Student: The target is the cytochrome c oxidase copper chaperone Cox17, from leotiomyceta: MSWLFGSSSDKAAPAPAEPQTKPAQTDKPKPCCVCKDEKTARDDCMLFSKSDDPAKECQSMIDQYKTCMAGFGFKV

The starting antibody Fv, with heavy (HC) and light (LC) chains each numbered sequentially, is: VH: QVQLVQSGAEVKKPGSSVKVSCKASGGSISNHPVHWVRQAPGQGLEWMGIIHASYGIIYYNQRFKGRVTITADESTSTAYMELSSLRSEDTAVYYCARTANRRDGIFGVDVWGQGTLVTVSS VL: DIVMTQTPLSLSVTPGQPASISCRSSQSLLASSGKARLHWYLQKPGQSPQLLIYEASNRFSGVPDRFSGSGSGTDFTLKISRVEAEDVGVYYCMQLGQLPITFGQGTKLEIK

Computed backbone of the complex, before any changes:
């Protein structure tokens, strides 16, 4: 009994139960899920800028995020 | 001199949703972060989230577990906060707020709406 | 999350006497600019919060000079050199340097 139950069912890998599961199986990453460091840097600069022109102050970070997203085919 | 004018008080039942508006007059919300802050009766201030409308930047306090949705309509200079699955502990005054002038090096939230009382009762 | 701790939570002050309110943050609020991202607000009874002090030590426009702020890093103080009746309300410190934005618990100031 012990080896039968231990061997057959609870070895299931944490792998997706179905390789065909639609929600997580797109070929293309979603915009929410790539370039996170670049997005965080842009967002922090824009939210906490003391400039009356935050976009100018943050231009380097805006450009880095745009460049990263363009590499995944997203326009931002 | 920017003013933030919020929608009126609301009485809601548990499990429903509320959407509070915050309209800027004498200025714009597009290039200024707008914060949402609430205050339960006799309690302190609790930050709910922030939006920078022109860059589509939105962050929420995780304490609300996805019950908060913050949006903005730049054409009307109006920000919105929607709180869903209301509970009695969501009874509070809800404030919107933003900076009025950043050119002088002011890095604080100095323009506050008048507050919107939301009462959640059975 | 940056925890903001105010002491005391309540003050009762004779008019004309000084008052002092402490705010401590769980992490440094010092920005790379050398300025602290710490702000003080007063909420008078029945009103929205109003900005008193920004970046630890700068008085906001129209704030009387009896209000002063000091400190950097993690320890901050708001002082009122001579309390007046219009100063009653709840005082909050707020950090605006890191999400989520956090407030102190508030210090209620009353006249005795």
């Amino acid at each position: 009994m012990s080896w039968l139950f231990g061997s057959s069912s609870d070895k299931a890998a944490p792998a997706p139960a179905e390789p065909q599961t639609k929600p997580a199986q797109t070929d293309k990453p979603k915009p929410c899920c790539v370039c996170k460091d670049e997005k965080t840097a842009r967002d922090d600069c824009m939210l906490f800028s003391k400039s009356d022109d935050p976009a100018k102050e943050c231009q380097s970070m805006i450009d880095q995020y745009k460049t990263c997203m363009a590499g995944f085919g997203f326009k931002v | 001199q920017v003013q933030l004018v919020q929608s009126g008080a609301e009485v809601k039942k548990p499990g429903s949703s509320v959407k509070v508006s915050c309209k800027a007059s004498g200025g714009s919300i597009s290039n200024h972060p707008v914060h949402w802050v609430r205050q339960a009766p006799g309690q302190g201030l609790e930050w709910m989230g922030i939006i920078h409308a022109s860059y589509g930047i939105i962050y929420y306090n995780q304490r609300f577990k996805g019950r908060v949705t913050i949006t903005a309509d730049e054409s009307t200079s109006t920000a919105y906060m929607e709180l869903s699955s209301l509970r009695s502990e969501d009874t509070a005054v809800y404030y919107c707020a933003r900076t009025a002038n950043r050119r002088d090096g002011i890095f604080g939230v100095d323009v506050w709406g008048q507050g919107t009382l939301v009462t959640v009762s059975s | 999350d940056i925890v903001m701790t105010q002491t005391p939570l309540s003050l009762s002050v004779t008019p004309g006497q000084p008052a002092s309110i402490s705010c401590r943050s769980s992490q440094s609020l010092l920005a790379s600019s050398g300025k602290a991202r710490l702000h003080w607000y007063l909420q008078k009874p029945g009103q929205s919060p109003q900005l008193l002090i920004y970046e630890a030590s700068n008085r906001f426009s129209g704030v009387p000079d009896r209000f002063s702020g000091s400190g950097s890093g993690t320890d901050f103080t708001l002082k009122i050199s001579r309390v007046e009746a219009e100063d009653v309300g709840v005082y909050y410190c707020m950090q605006l340097g890191q999400l989520p934005i956090t407030f102190g618990q508030g210090t209620k100031l009353e006249i005795k």

Tutor: All structures and binding effects here are computed estimates, untested by experiment.

Student: The first round is HC Y55->D/Y59->G/R102->L. What do these residues touch, and what happens?

Tutor: HC Y55 lies against target R42, M46, A55 and I62, HC Y59 hydrogen-bonds to target D43 and touches L47, and HC R102 grazes the target's S49–D52 loop. Predicted binding is much weaker, with no reliable pose. Losing two aromatic rings is a plausible cause.

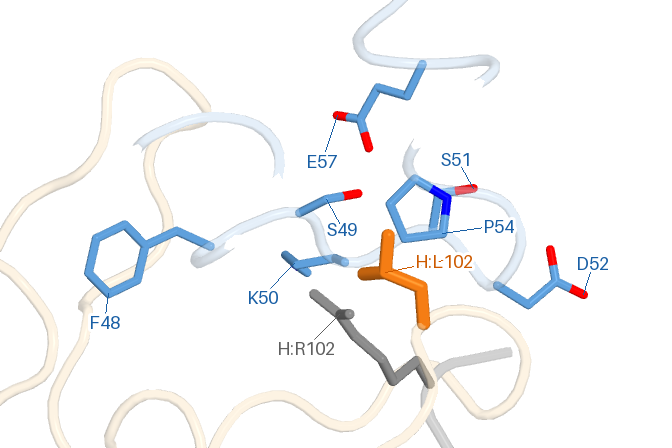
HC R102->L overlaid on the earlier pose near target S49–D52, with the old side chain gray, the new orange and target residues blue. In every panel, a dashed line is a polar contact in that particular model; some don't hold up in repeat predictions, and the text doesn't count them.

Student: What about HC I57->R?

Tutor: This CDR-H2 isoleucine rests on the target's helical D43, M46 and L47. Computed binding goes down. The variant's placement is uncertain, but a long, charged side chain probably suits methionine and leucine poorly.

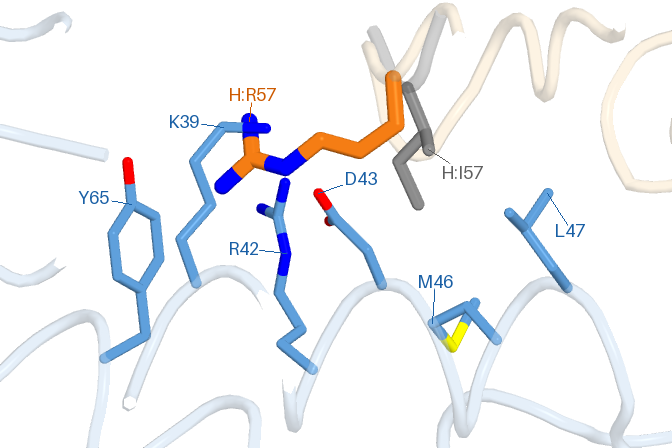
HC I57->R overlaid on the earlier pose near target D43, M46 and L47.

Student: And HC I57->H?

Tutor: Replacing the same isoleucine with histidine is predicted to weaken binding greatly. Again no dependable pose emerges. Together, these rounds suggest a need for nonpolar packing here.

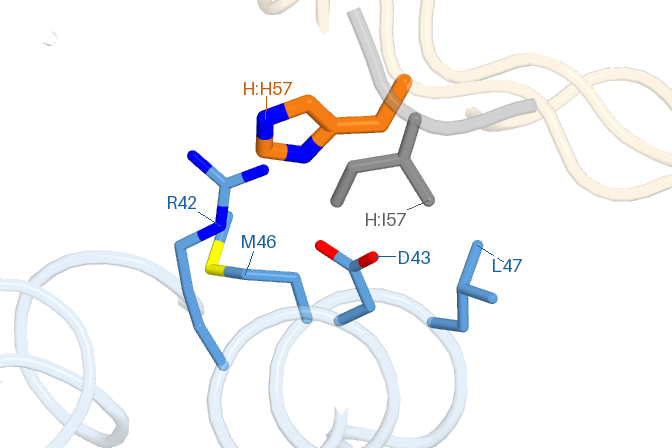
HC I57->H overlaid on the earlier pose beside target D43, M46 and L47.

Student: How does HC T99->R with LC K35->D/G97->L fare?

Tutor: HC T99 has no stable contact, LC K35 sits near the like-charged target K50, and LC G97 brushes target F48. Predicted binding is much stronger, and this becomes the incumbent. HC R99, in CDR-H3, hydrogen-bonds to the backbone of target S49, K50 and S51, and LC R37 gains a bond to target F48's backbone. LC D35 and L97 make only marginal contact. Gripping the loop and removing repulsion may both help, but their effects aren't separated.

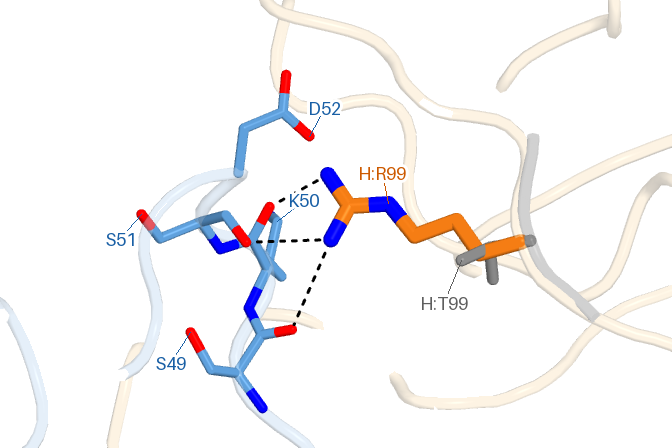
HC T99->R beside target S49, K50, S51 and D52.

Student: What does LC R37->W/Q98->G do?

Tutor: LC R37 makes that backbone bond, while LC Q98 skims target F48. The variant is predicted to bind more weakly than the incumbent. Tryptophan leans on target F48, which may not repay the lost hydrogen bond.

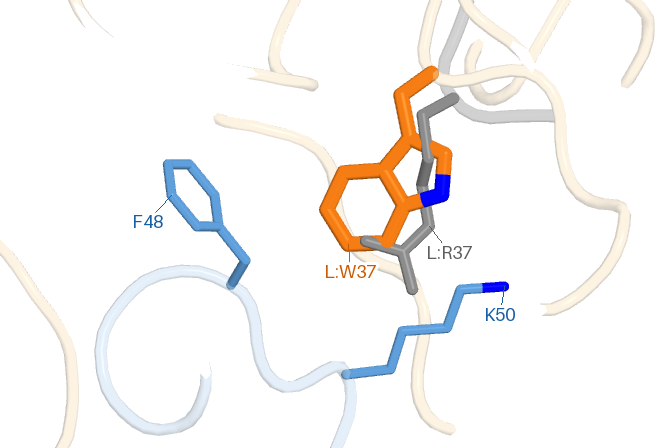
LC R37->W beside target F48 and K50.

Student: And HC I50->M/R103->K/F107->Y?

Tutor: HC I50 contacts target L47, HC R103 grazes target D52, and HC F107 covers target F48 and K50. Computed binding goes down sharply. The replacements keep those partners, though LC I101 loses target F48. The contacts don't explain so large a drop.

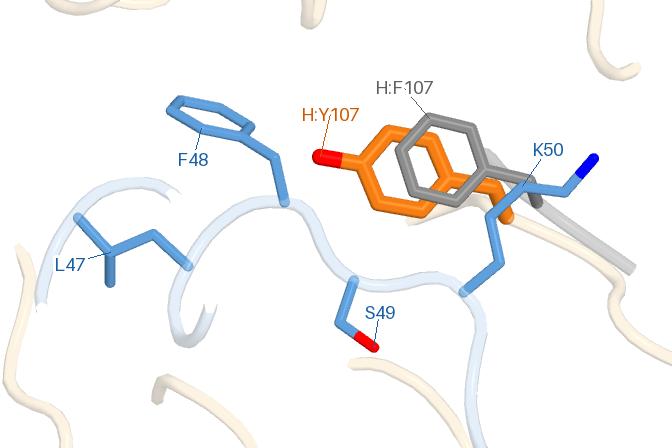
HC F107->Y beside target F48, S49 and K50.

Student: What comes of HC Y59->R/F107->D with LC L97->M?

Tutor: HC Y59 holds target D43 and L47, HC F107 meets target F48 and K50, and LC L97 brushes target F48. The combination is predicted to be damaging. HC R59 trades its contacts for a salt bridge to target D44, HC D107 keeps only target K50, and LC M97 stays peripheral. New charge pairing apparently cannot replace the aromatic packing.

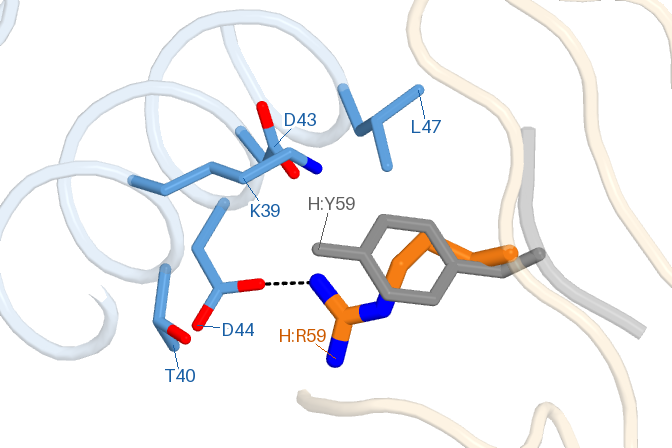
HC Y59->R beside target D43, D44 and L47.

Student: How about LC L99->Y alone?

Tutor: This CDR-L3 leucine sits against target F48. Predicted binding is weaker. Tyrosine keeps that contact, reaches target L47 and hydrogen-bonds to target D44, so the contacts offer no clear reason. More contacts need not mean a better design.

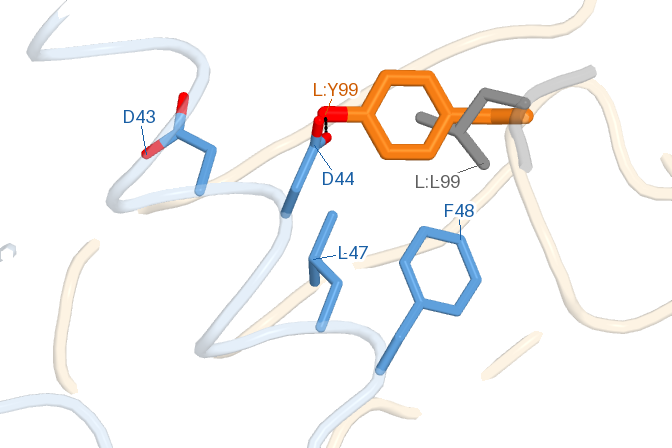
LC L99->Y beside target D44, L47 and F48.

Student: What happens with LC D35->Q/E55->W/L96->I?

Tutor: LC D35 lightly touches target K50, LC E55 forms a salt bridge with it, and LC L96 contacts target F48. Computed binding falls steeply, and the complex cannot be placed with confidence. Removing both acids near the lysine is a possible cause.

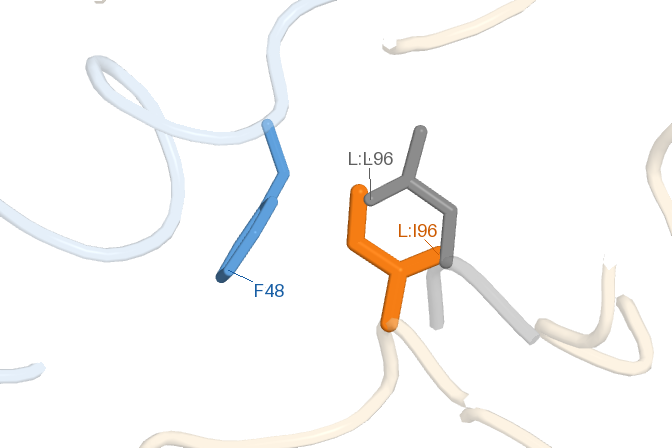
LC L96->I beside target F48.

Student: And HC S30->G/Y55->F?

Tutor: HC S30 has no lasting contact, while HC Y55 now rests on target M46 and I62. The pair is predicted to strengthen binding and is carried forward. HC F55 also reaches target A55, HC G30 remains unengaged, and LC D35 gains a salt bridge to target K50. A ring without a hydroxyl may suit this nonpolar patch, though the glycine could contribute.

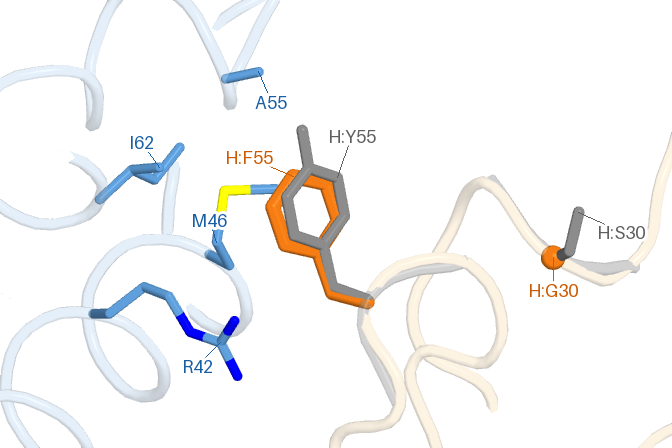
HC S30->G/Y55->F with target M46, A55 and I62, the old binder overlaid on the new pose.

Student: What about HC F55->Y/R99->Q with LC F60->A?

Tutor: HC F55 covers that patch, HC R99 bonds to target K50's backbone, and LC F60 has no regular target partner. Predicted binding is weaker. The pose moves, HC Y55 retains only target M46, and HC Q99 bonds to target L47's backbone and touches F48. A looser hold on both loop and patch may be responsible.

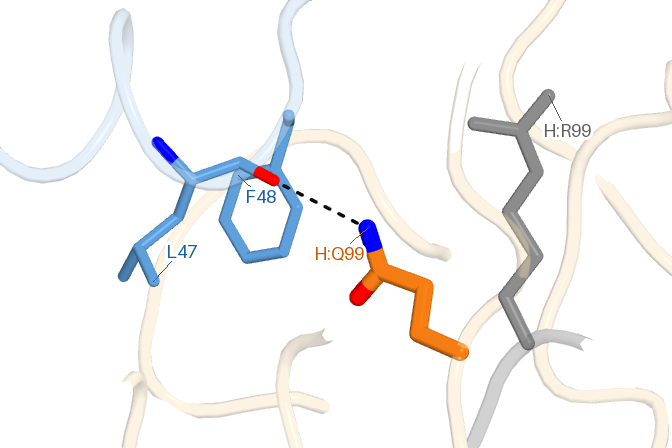
HC R99->Q near target L47 and F48, the old binder overlaid on the new pose.

Student: And HC F55->Y with LC S33->D/D35->N?

Tutor: HC F55 starts on the same patch, LC S33 makes no consistent contact, and LC D35 pairs with target K50. Computed binding is about unchanged, so the incumbent stays. In a shifted pose, HC Y55 keeps the patch and LC D33 takes over the salt bridge. One CDR-L1 acid can perhaps stand in for another.

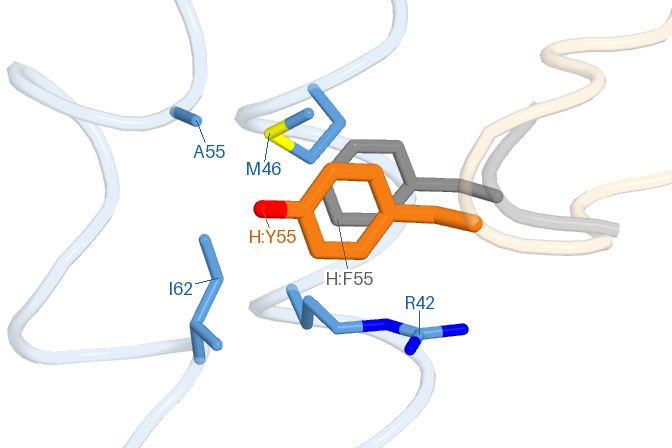
HC F55->Y beside target R42, M46, A55 and I62.

Student: How does HC F55->Q/R103->Y with LC E55->R fare?

Tutor: Besides the phenylalanine's patch, these positions involve HC R103's contact with target D52 and LC E55's salt bridge to target K50. The variant is predicted to bind far more weakly. The pose changes, HC Q55 touches only target M46, HC Y103 scarcely reaches target D52, and LC R55 puts positive charge beside target K50. Repulsion and lost packing probably add up.

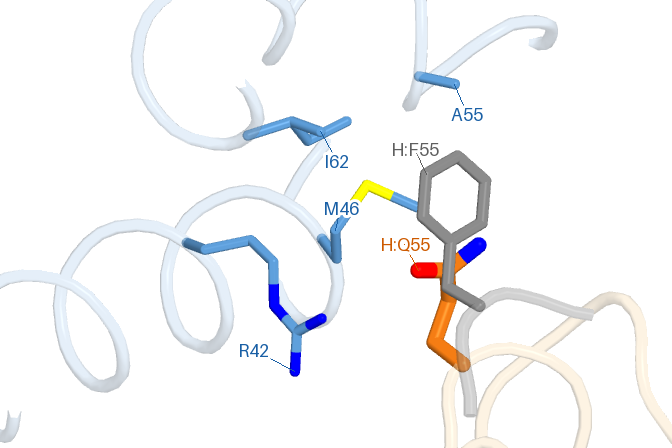
HC F55->Q beside target M46, A55 and I62.

Student: What does HC H52->I do?

Tutor: This CDR-H2 histidine contacts target M46. Computed binding goes up, making this the incumbent. Isoleucine reaches both target M46 and L47. As the pose adjusts, HC H32 meets target D52 and P54, while LC I101 leaves target F48. A branched hydrocarbon likely fits the greasy helix face better than a polar ring.

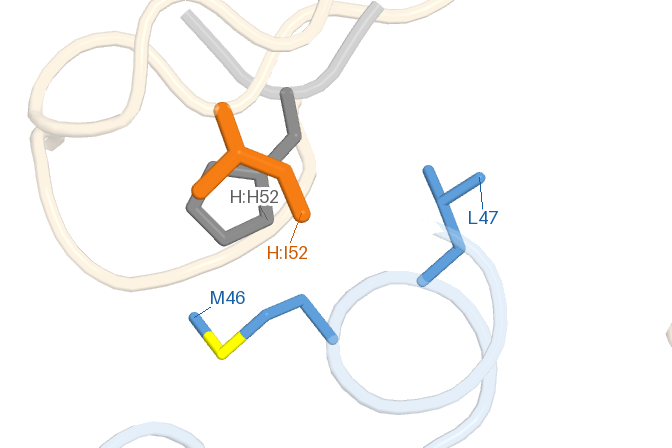
HC H52->I beside target M46 and L47.

Student: And HC F55->L/R99->G?

Tutor: HC F55 covers target M46, A55 and I62, and HC R99 bonds to the backbone of target K50 and S51. This is predicted to be very damaging. Leucine keeps much of the patch, but glycine makes no stable contact, and HC H32 and P33 lose their packing. Releasing the loop seems the likelier cause.

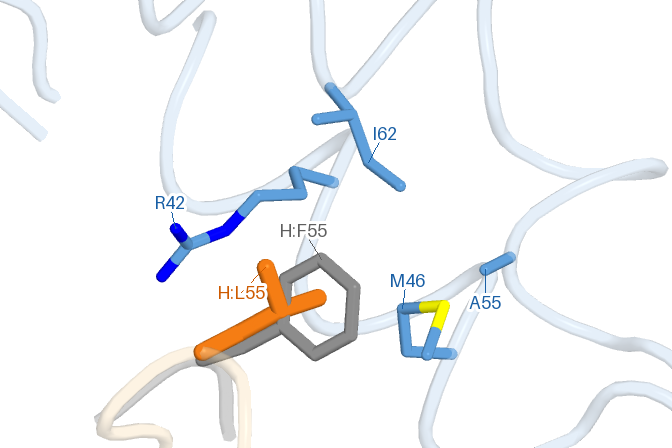
HC F55->L beside target R42, M46, A55 and I62.

Student: What about HC N31->T/R99->E?

Tutor: HC N31 skims target M46 and P54, while HC R99 holds the loop. Predicted binding is weaker. HC T31 disengages, and HC E99 merely grazes target L47. Glutamate cannot donate arginine's hydrogen bonds, which may explain the decline.

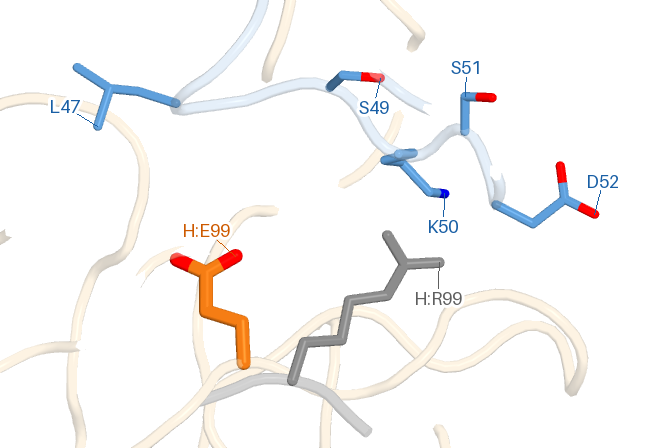
HC R99->E beside target L47, K50 and S51.

Student: And HC I57->N/G105->N?

Tutor: HC I57 lies across target R42, D43, M46 and L47, and HC G105 just reaches target K50. Computed binding goes far down, leaving no trustworthy pose. That fits the earlier polar replacements of HC I57, although the glycine change may matter too.

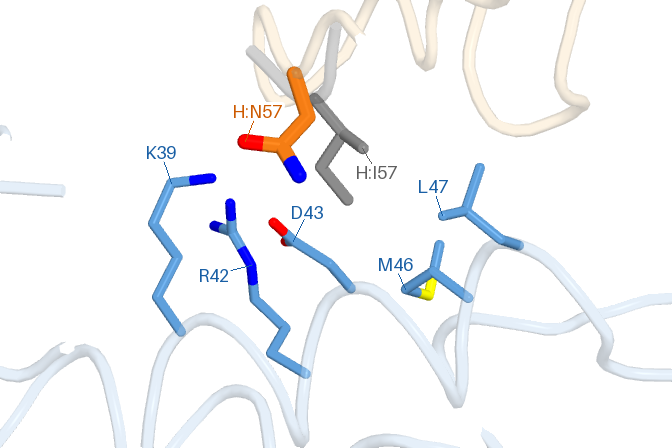
HC I57->N overlaid on the earlier pose near target R42, D43, M46 and L47.

Student: Which design is best overall?

Tutor: The one carrying HC S30->G/H52->I/Y55->F/T99->R and LC K35->D/G97->L, predicted to bind far more tightly than the start: VH: QVQLVQSGAEVKKPGSSVKVSCKASGGSIGNHPVHWVRQAPGQGLEWMGIIIASFGIIYYNQRFKGRVTITADESTSTAYMELSSLRSEDTAVYYCARRANRRDGIFGVDVWGQGTLVTVSS VL: DIVMTQTPLSLSVTPGQPASISCRSSQSLLASSGDARLHWYLQKPGQSPQLLIYEASNRFSGVPDRFSGSGSGTDFTLKISRVEAEDVGVYYCMQLLQLPITFGQGTKLEIK

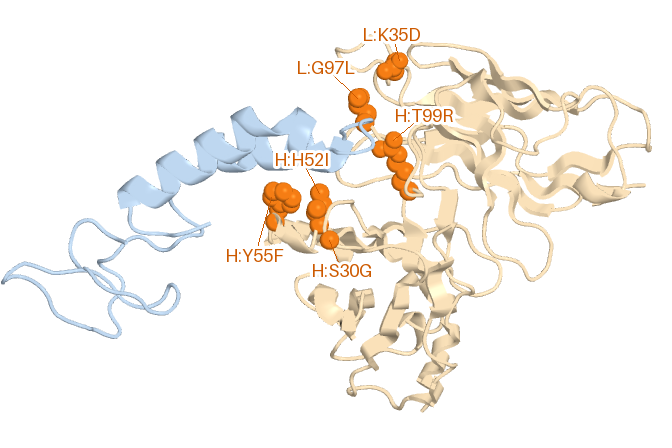
The final complex, with the target pale blue, the binder pale orange and side chains that differ from the start as orange spheres.

Student: What does this target want from a binder?

Tutor: The predictions favor a nonpolar CDR-H2 surface over target M46, L47, A55 and I62: isoleucines at HC 52 and 57, and an aromatic ring at HC 55, with HC Y59 bonding to target D43. Target F48 is covered by HC F107 and LC L99.

Around the neighboring loop, they favor arginines at HC 99 and LC 37 that bond to the target's backbone, and acids at LC 55 and in CDR-L1 that pair with target K50. These preferences are inferred from combined changes, as is the warning against like charge at LC 35 or 55. Single changes give the firmest advice: prefer isoleucine to histidine at HC 52, and avoid arginine or histidine at HC 57 and tyrosine at LC 99.